Engineer: The target is an AcrR family DNA-binding transcriptional regulator from Actinomycetes.

Target sequence: MILRVAERLFSERSIDAVSTREILKESGVNPAAIHYHFGSKPNLVEALLEARMSHLTERQDHWLRAVESAEAPEASEVIACFTRPITEIAHEPNGEFTVRFLAEAANHPGFMESYLAKSAAVFDRKLAAVSRITPGLTQDQRVAWTRFASTLAFRILGSRIYTSESGRHLPEIPKLEDQVAWFLRAAIPGGEA

Starting minibinder: DKDEIISFAFKLLAIIVKIALKKLKKKSDDDDDGDDDVVEFINDMDKRINEIVEIIEELIKKL

The predicted pose of the binder on its target:
């Protein structure tokens, strides 16, 4: 309840622009509830980040297990591990707020380190999957590609482009997901557009 | 056409990523003690990619 209101407000403006007073006002809860349960705005943001990263990780696990059980996964199946968890969450009720919040936290000076720590295990699994479809790359290149692909998928698919009124001419989420998947495939050395 | 601009922007991003990966291979080959340099390069390029995506988003909003 408090976390859902905070998530929406953070996604609409930014983590730094939204005060705990505004969150209390919008949520209608007792002011003591935030202080008692969270203590501070940074603790509130960390609690939200933990809950939403847990949700994202469950979706990522689903797609990664499919690739990990495959004898010879296709590049498209590995790339789906970068795109499908994001788009599935985005299609949930209020899911666009979740994706926007996570994208902001991943680049926020105060929360980026926590985000990276929470995503480390999934990153390793993504890297292992990428390694299976990139025999011509060095390990440093695979790490770099995995990092860049995670950033790009999240930033693009989590962007307000899909949902703003200024985006009436922008592709729907499924079409943009296909373009992101194409671009990620093309970005592998030796890949073609 | 907005779809063509977005497709072109993705093609440019793919090229940028490929260039970064090629530079990374050369950097790794040139320096045996460059593990910290590799990490810094990856972090710097990731930040620049984010900035490019921001620019693309702002341009698309104006269409």
């Amino acid at each position: 309840m408090i976390l859902r209101v905070a998530e929406r407000l953070f996604s609409e403006r930014s983590i730094d622009a939204v005060s705990t007073r505004e969150i209390l006002k919008e949520s209608g809860v007792n002011p003591a509830a935030i202080h008692y349960h969270f203590g501070s705005k940074p603790n509130l943001v960390e609690a939200l980040l933990e809950a939403r990263m847990s949700h994202l990780t469950e979706r990522q696990d689903h797609w990664l297990r499919a690739v990990e059980s495959a004898e010879a996964p296709e590049a498209s199946e590995v790339i789906a591990c970068f795109t499908r968890p994001i788009t599935e969450i985005a299609h949930e009720p209020n899911g666009e707020f979740t994706v926007r919040f996570l994208a902001e936290a991943a680049n926020h000076p105060g929360f980026m380190e926590s985000y990276l720590a929470k995503s480390a295990a999934v990153f390793d699994r993504k890297l292992a999957a990428v390694s299976r479809i990139t025999p011509g790359l060095t390990q440093d290149q695979r790490v770099a590609w995995t990092r860049f692909a995670s950033t790009l998928a999240f930033r693009i698919l989590g962007s307000r482009i899909y949902t703003s009124e200024s985006g009436r001419h922008l592709p729907e989420i499924p079409k943009l997901e296909d373009q992101v998947a194409w671009f990620l495939r093309a970005a592998i050395p030796g890949g073609e557009a | 056409d907005k779809d063509e601009i977005i497709s072109f922007a993705f093609k440019l991003l793919a090229i940028i990523v490929k260039i970064a990966l090629k530079k990374l291979k050369k950097k790794s080959d040139d320096d045996d003690d460059g593990d910290d340099d590799v990490v810094e390069f990856i972090n710097d390029m990731d930040k620049r990619i984010n900035e490019i995506v921001e620019i693309i988003e702002e341009l698309i909003k104006k269409l």

All structures and binding outcomes here come from a prediction model, not from measurement.

What does Ile60Phe do, near the end of the binder's second helix?

Analyst: Computed binding stays about level. Ile60 rests against target Ile161, whereas phenylalanine gives up that contact and makes a backbone hydrogen bond with target Arg168. Binder Glu54 also gains a salt bridge to target Arg155. These changes may offset one another, and the starting design remains the baseline.

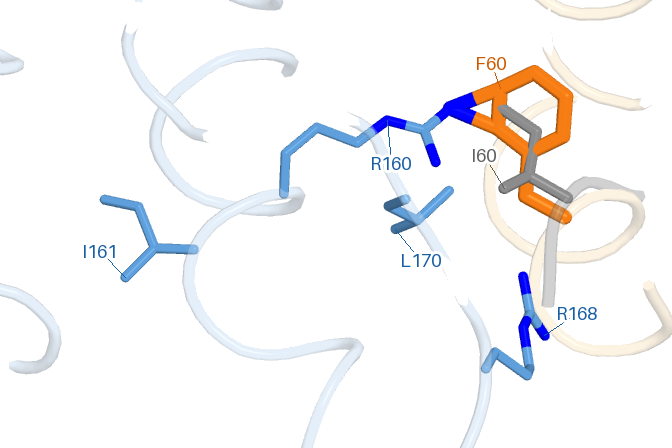
Ile60Phe, with the old side chain in gray, the new one in orange, and target residues including Ile161 and Arg168 in blue. Dashes in these pictures mark polar contacts in a single prediction; only those that persist from model to model count as bonds in the text.

Engineer: What about Ala14Ile, in the first helix?

Analyst: It is predicted to strengthen binding. Alanine touches target Ala186 and Ala187, while isoleucine meets Ala186 and Phe183. The larger hydrophobic side chain probably fills space beside the aromatic ring that a methyl group cannot reach. Ala14Ile joins the baseline.

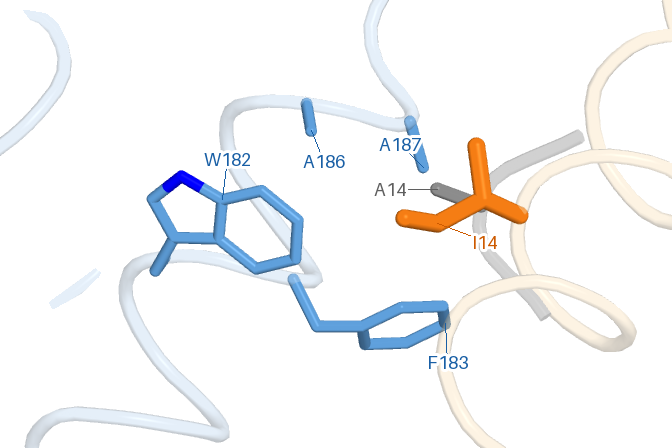
Ala14Ile beside target Trp182, Phe183, Ala186 and Ala187.

Engineer: And Val17Ile, a turn further along?

Analyst: The prediction is essentially a tie. Isoleucine keeps valine's contacts with target Phe148 and Ala187 and adds Phe183, while binder Lys2 gains a hydrogen bond to the backbone of target Ile161. The extra contacts bring no clear benefit, so the baseline keeps valine.

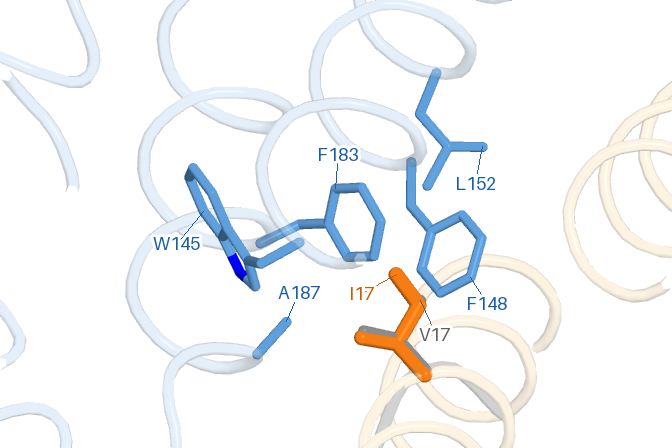
Val17Ile among target Phe148, Phe183 and Ala187.

Engineer: How does Lys2Ile fare, at the start of that helix?

Analyst: It makes little difference in silico. Lys2 has no consistent partner on the target, and isoleucine finds target Leu170. A hydrophobic contact at the tip of the binder may be too peripheral to matter. The edit is not kept.

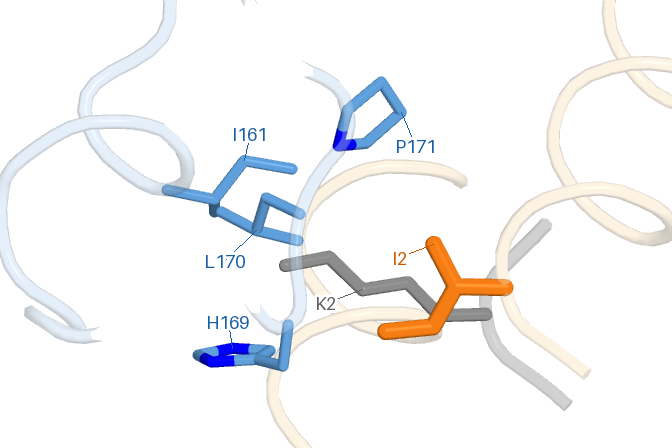
Lys2Ile near target His169, Leu170 and Pro171.

Engineer: What happens with Met45Leu, in the second helix?

Analyst: Computed binding goes down sharply. Methionine lies against target Phe148, which leucine only grazes. Binder Asp46 also loses Phe148, and binder Leu13 and Leu21 lose target Leu152 and Ala144, respectively, despite some gains elsewhere. Methionine's long, flexible chain seems to reach the ring in a way that branched leucine cannot. Met45 stays.

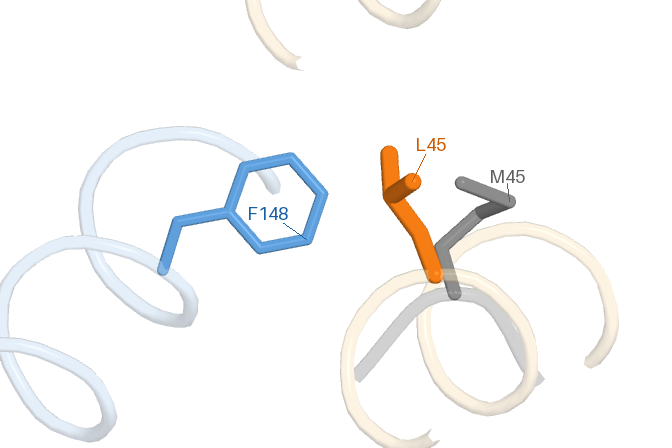
Met45Leu next to target Phe148.

Engineer: Back on the first helix, what does Leu21Asn do?

Analyst: That design underperforms in silico by a wide margin. Leucine nestles among target Gln141, Ala144, Trp145 and Pro189. Asparagine retains the backbone hydrogen bond with Gln141, but its packing shrinks to Pro189, and binder Ile14, Lys18 and Leu24 shed contacts too. A polar amide is probably a poor match for this largely nonpolar pocket, so Leu21 remains.

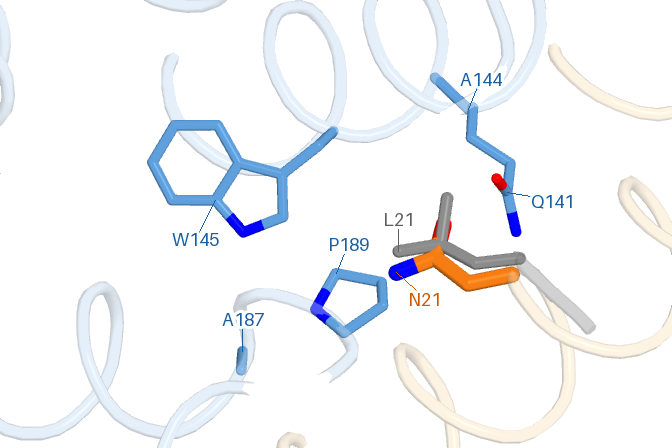
Leu21Asn with target Gln141, Ala144, Trp145 and Pro189.

Engineer: And Glu57Lys, on the second helix?

Analyst: It is predicted to weaken binding greatly. Glutamate forms a salt bridge with target Arg155, hydrogen bonds to Ser159 and touches Ile161. Lysine still meets Ser159, but places a positive charge near Arg155. Trading attraction for repulsion is the likely cost, and the baseline keeps Glu57.

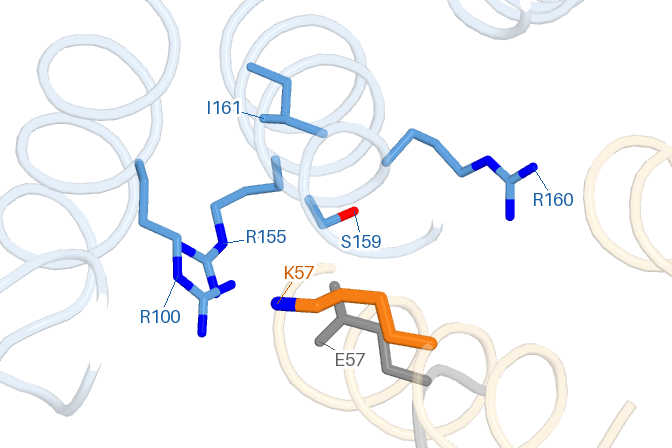
Glu57Lys near target Arg155, Ser159 and Ile161.

Engineer: How does Ile60Val compare?

Analyst: It comes out about even in the prediction. The smaller valine still reaches target Ile161, which may be why little changes. Binder Asn50 and Glu57 add packing with target Arg155 and Ser159, respectively, without a clear payoff. The baseline is unchanged.

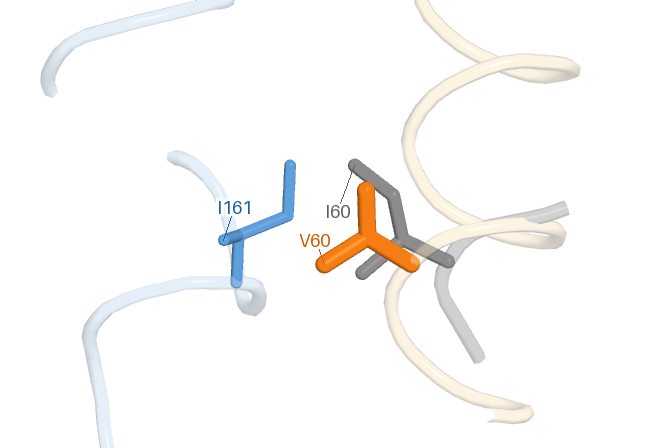
Ile60Val beside target Ile161.

Engineer: What about Phe10Val, in the first helix?

Analyst: Computed binding goes down. The phenylalanine ring spans target Ile156, Gln179 and Phe183, whereas valine reaches only Phe183. Binder Val17 also loses target Ala187, and binder Leu21 loses target Ala144. This broad patch appears to need a large side chain, so Phe10 is retained.

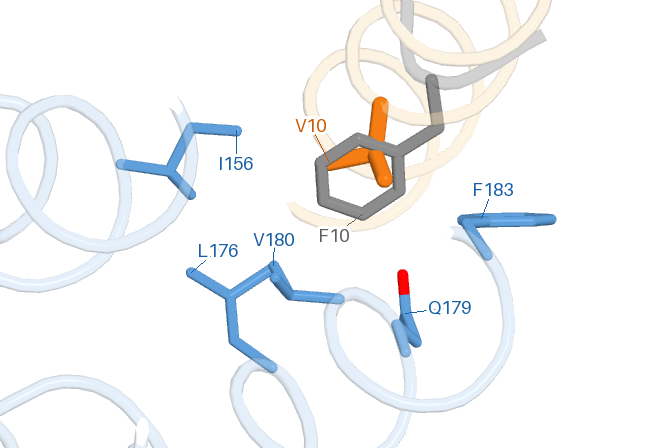
Phe10Val facing target Ile156, Gln179 and Phe183.

Engineer: What does Ile60Arg give?

Analyst: This design comes out behind in the prediction. Arginine touches target Ile161 as isoleucine does, but the binder shifts on the target. Some contacts form, while binder Leu13, Val17 and Leu21 lose hydrophobic ones. Since phenylalanine and valine are tolerated, charge may be the problem, though the local contacts do not explain the shift. Ile60 stays.

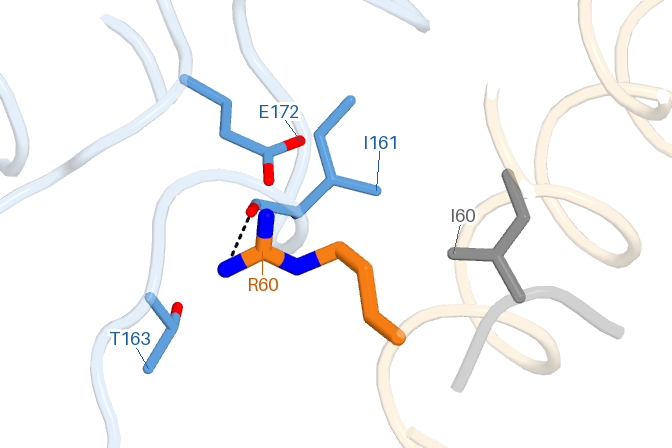
Ile60Arg near target Ile161, Thr163 and Glu172, with the old binder overlaid on the new pose.

Engineer: How about Leu21Tyr/Asn50Thr, with an edit on each helix?

Analyst: The pair underperforms heavily in silico and is dropped. In the baseline, Leu21 occupies the pocket by target Trp145, and Asn50 hydrogen bonds to target Asn107 and Arg155. The edited binder cannot be placed reliably, so there are no new contacts to interpret. Tyrosine might crowd the pocket, but neither edit can be blamed individually.

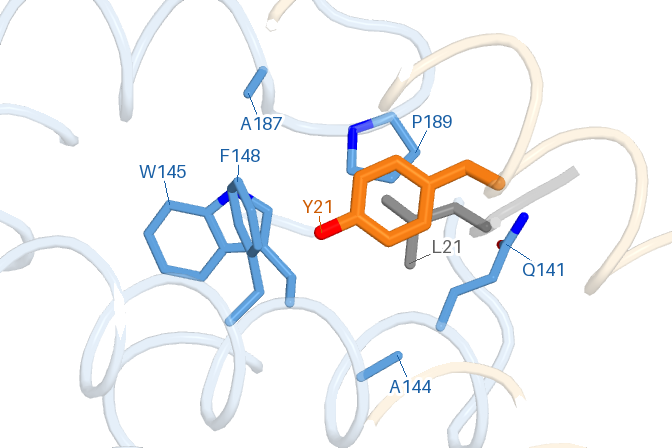
Leu21Tyr with target Gln141, Ala144, Trp145 and Pro189.

Engineer: And Asn50Tyr by itself?

Analyst: Computed binding hardly moves. Asparagine's hydrogen bonds give way to tyrosine lying against target Asn107, Thr151 and Arg155, and binder Val53 picks up target Ile156. Packing seems able to stand in for hydrogen bonding here. With no clear gain, the baseline stays as it is.

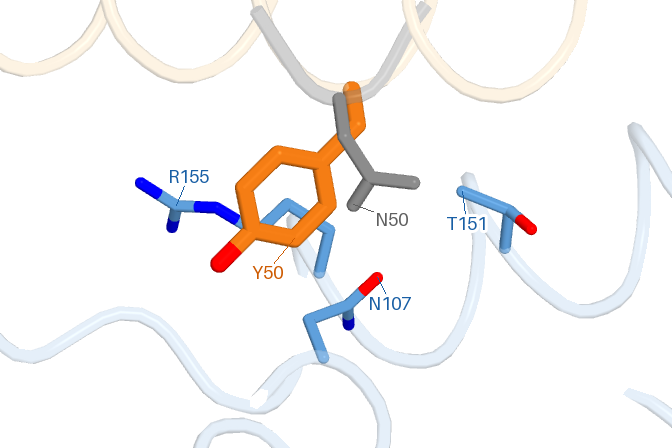
Asn50Tyr beside target Asn107, Thr151 and Arg155.

Engineer: What does the neighboring edit Ile49Leu do?

Analyst: It outperforms the baseline in silico. Both isomers contact target Phe148 and Leu152, so leucine's different branching may simply fit that surface better. Binder Asn50 and Glu57 add packing with target Arg155 and Ser159, but they also do so with Ile60Val, to no benefit. Ile49Leu is carried forward alongside Ala14Ile.

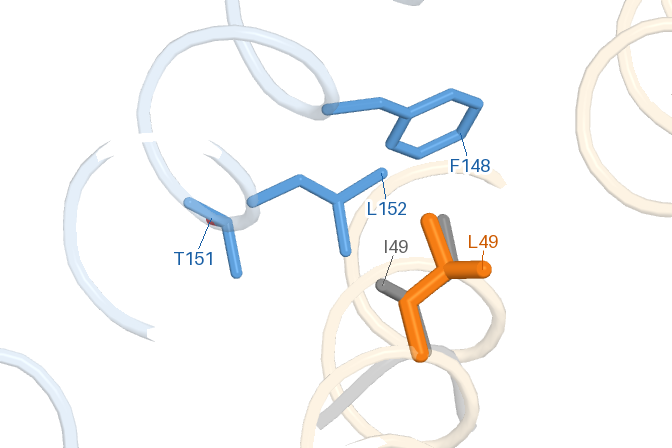
Ile49Leu against target Phe148, Thr151 and Leu152.

Engineer: From there, what about Leu49Met?

Analyst: That edit is predicted to weaken binding. Methionine meets the same target residues as leucine, Phe148 and Leu152, so the contacts do not account for the drop. A more flexible chain may cost more to hold in place. Leu49 remains in the baseline.

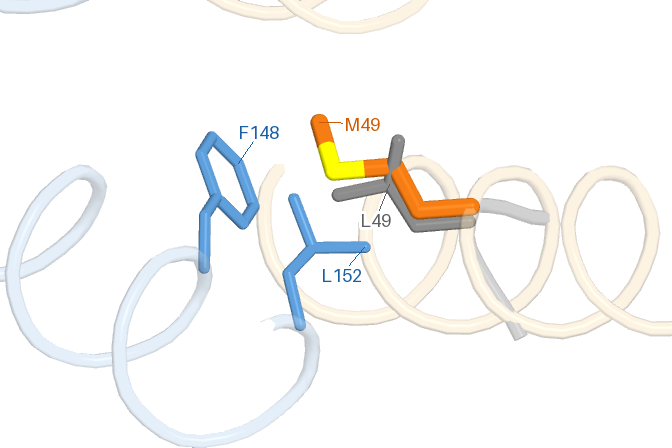
Leu49Met against target Phe148 and Leu152.

Engineer: How does Phe10Val/Leu24Glu fare, with both edits in the first helix?

Analyst: It comes out far behind in the prediction. Baseline Phe10 covers target Ile156, Gln179 and Phe183, and Leu24 touches target Asp140, but the edited design has no dependable bound arrangement. Phe10Val is already unfavorable alone on the earlier baseline. Glutamate could add repulsion from Asp140, although its own effect is not isolated. Neither edit is kept.

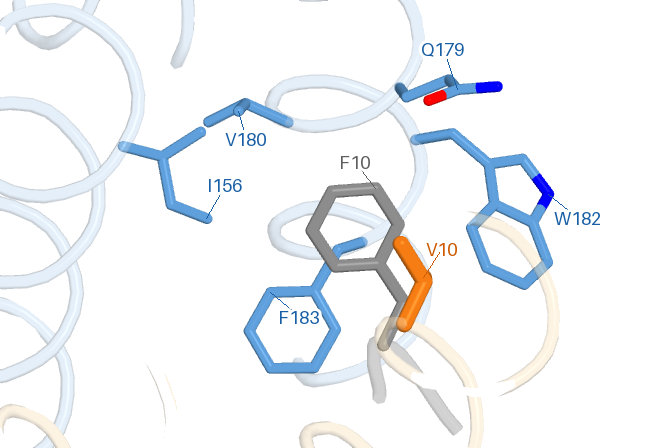
Phe10Val near target Ile156, Gln179, Trp182 and Phe183.

Engineer: And Val17Ile/Asn50Met?

Analyst: Computed binding goes up, and both edits enter the baseline. Ile17 adds target Phe183 to valine's contacts with Phe148 and Ala187. Met50 gives up the hydrogen bonds to target Asn107 and Arg155 and lies along Thr151 and Arg155, whose side chains offer some nonpolar surface. Binder Leu13, Leu21 and Glu57 lose a little packing.

Val17Ile alone is neutral on an earlier baseline, and Asn50Met never appears alone, so the gain belongs to the pair, plausibly through better hydrophobic coverage.

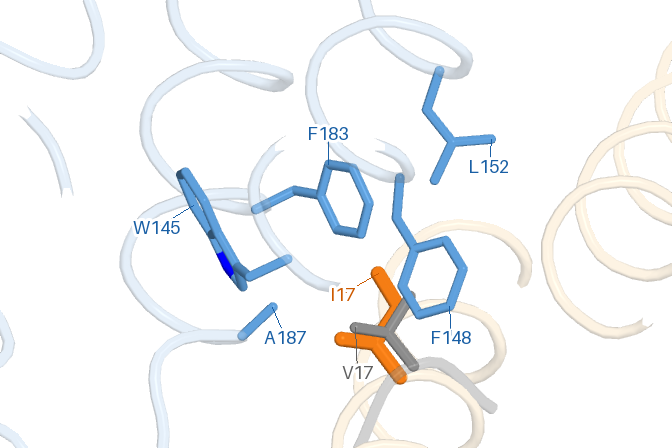
Val17Ile among target Trp145, Phe148, Phe183 and Ala187.

Engineer: Which design is best overall?

Analyst: The one carrying Ala14Ile/Val17Ile/Ile49Leu/Asn50Met. It comes out far ahead of the starting design in the prediction, with a confidently modelled interface.

Its sequence is: DKDEIISFAFKLLIIIIKIALKKLKKKSDDDDDGDDDVVEFINDMDKRLMEIVEIIEELIKKL

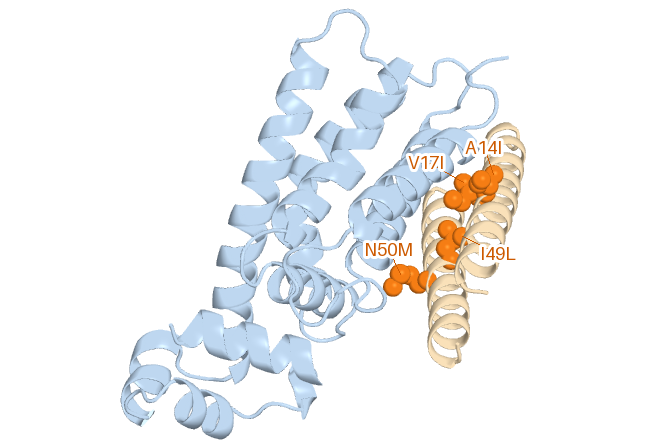
The whole final complex, with the target in pale blue, the binder in pale orange and the side chains that differ from the start as orange spheres.

Engineer: So what does this target want from a binder?

Analyst: The predictions favor a closely fitted hydrophobic face across both helices. On the binder's first helix, that means a large ring at position 10 and isoleucine at 14, both against target Phe183, plus leucine at 21 in the pocket by target Trp145 and Pro189. On the second, they favor methionine at 45 against target Phe148 and leucine at 49 against Phe148 and Leu152. Shape appears to matter, because methionine and leucine are not interchangeable at either position. Isoleucine at 17 and methionine at 50 are favored together.

Polar contacts flank this face. An acidic side chain at binder position 57 suits target Arg155. Binder Asp46 and Asn43 engage target Arg147 in the model, and binder Lys18 hydrogen bonds to the backbone of target Ala186, though no edit tests these. Binder position 2 tolerates isoleucine, and 60 tolerates valine or phenylalanine, without gain.

The predictions argue against a positive charge at 57 or 60, a small side chain at 10 and a polar one at 21. Even conservative hydrophobic swaps away from Met45 or Leu49 call for caution.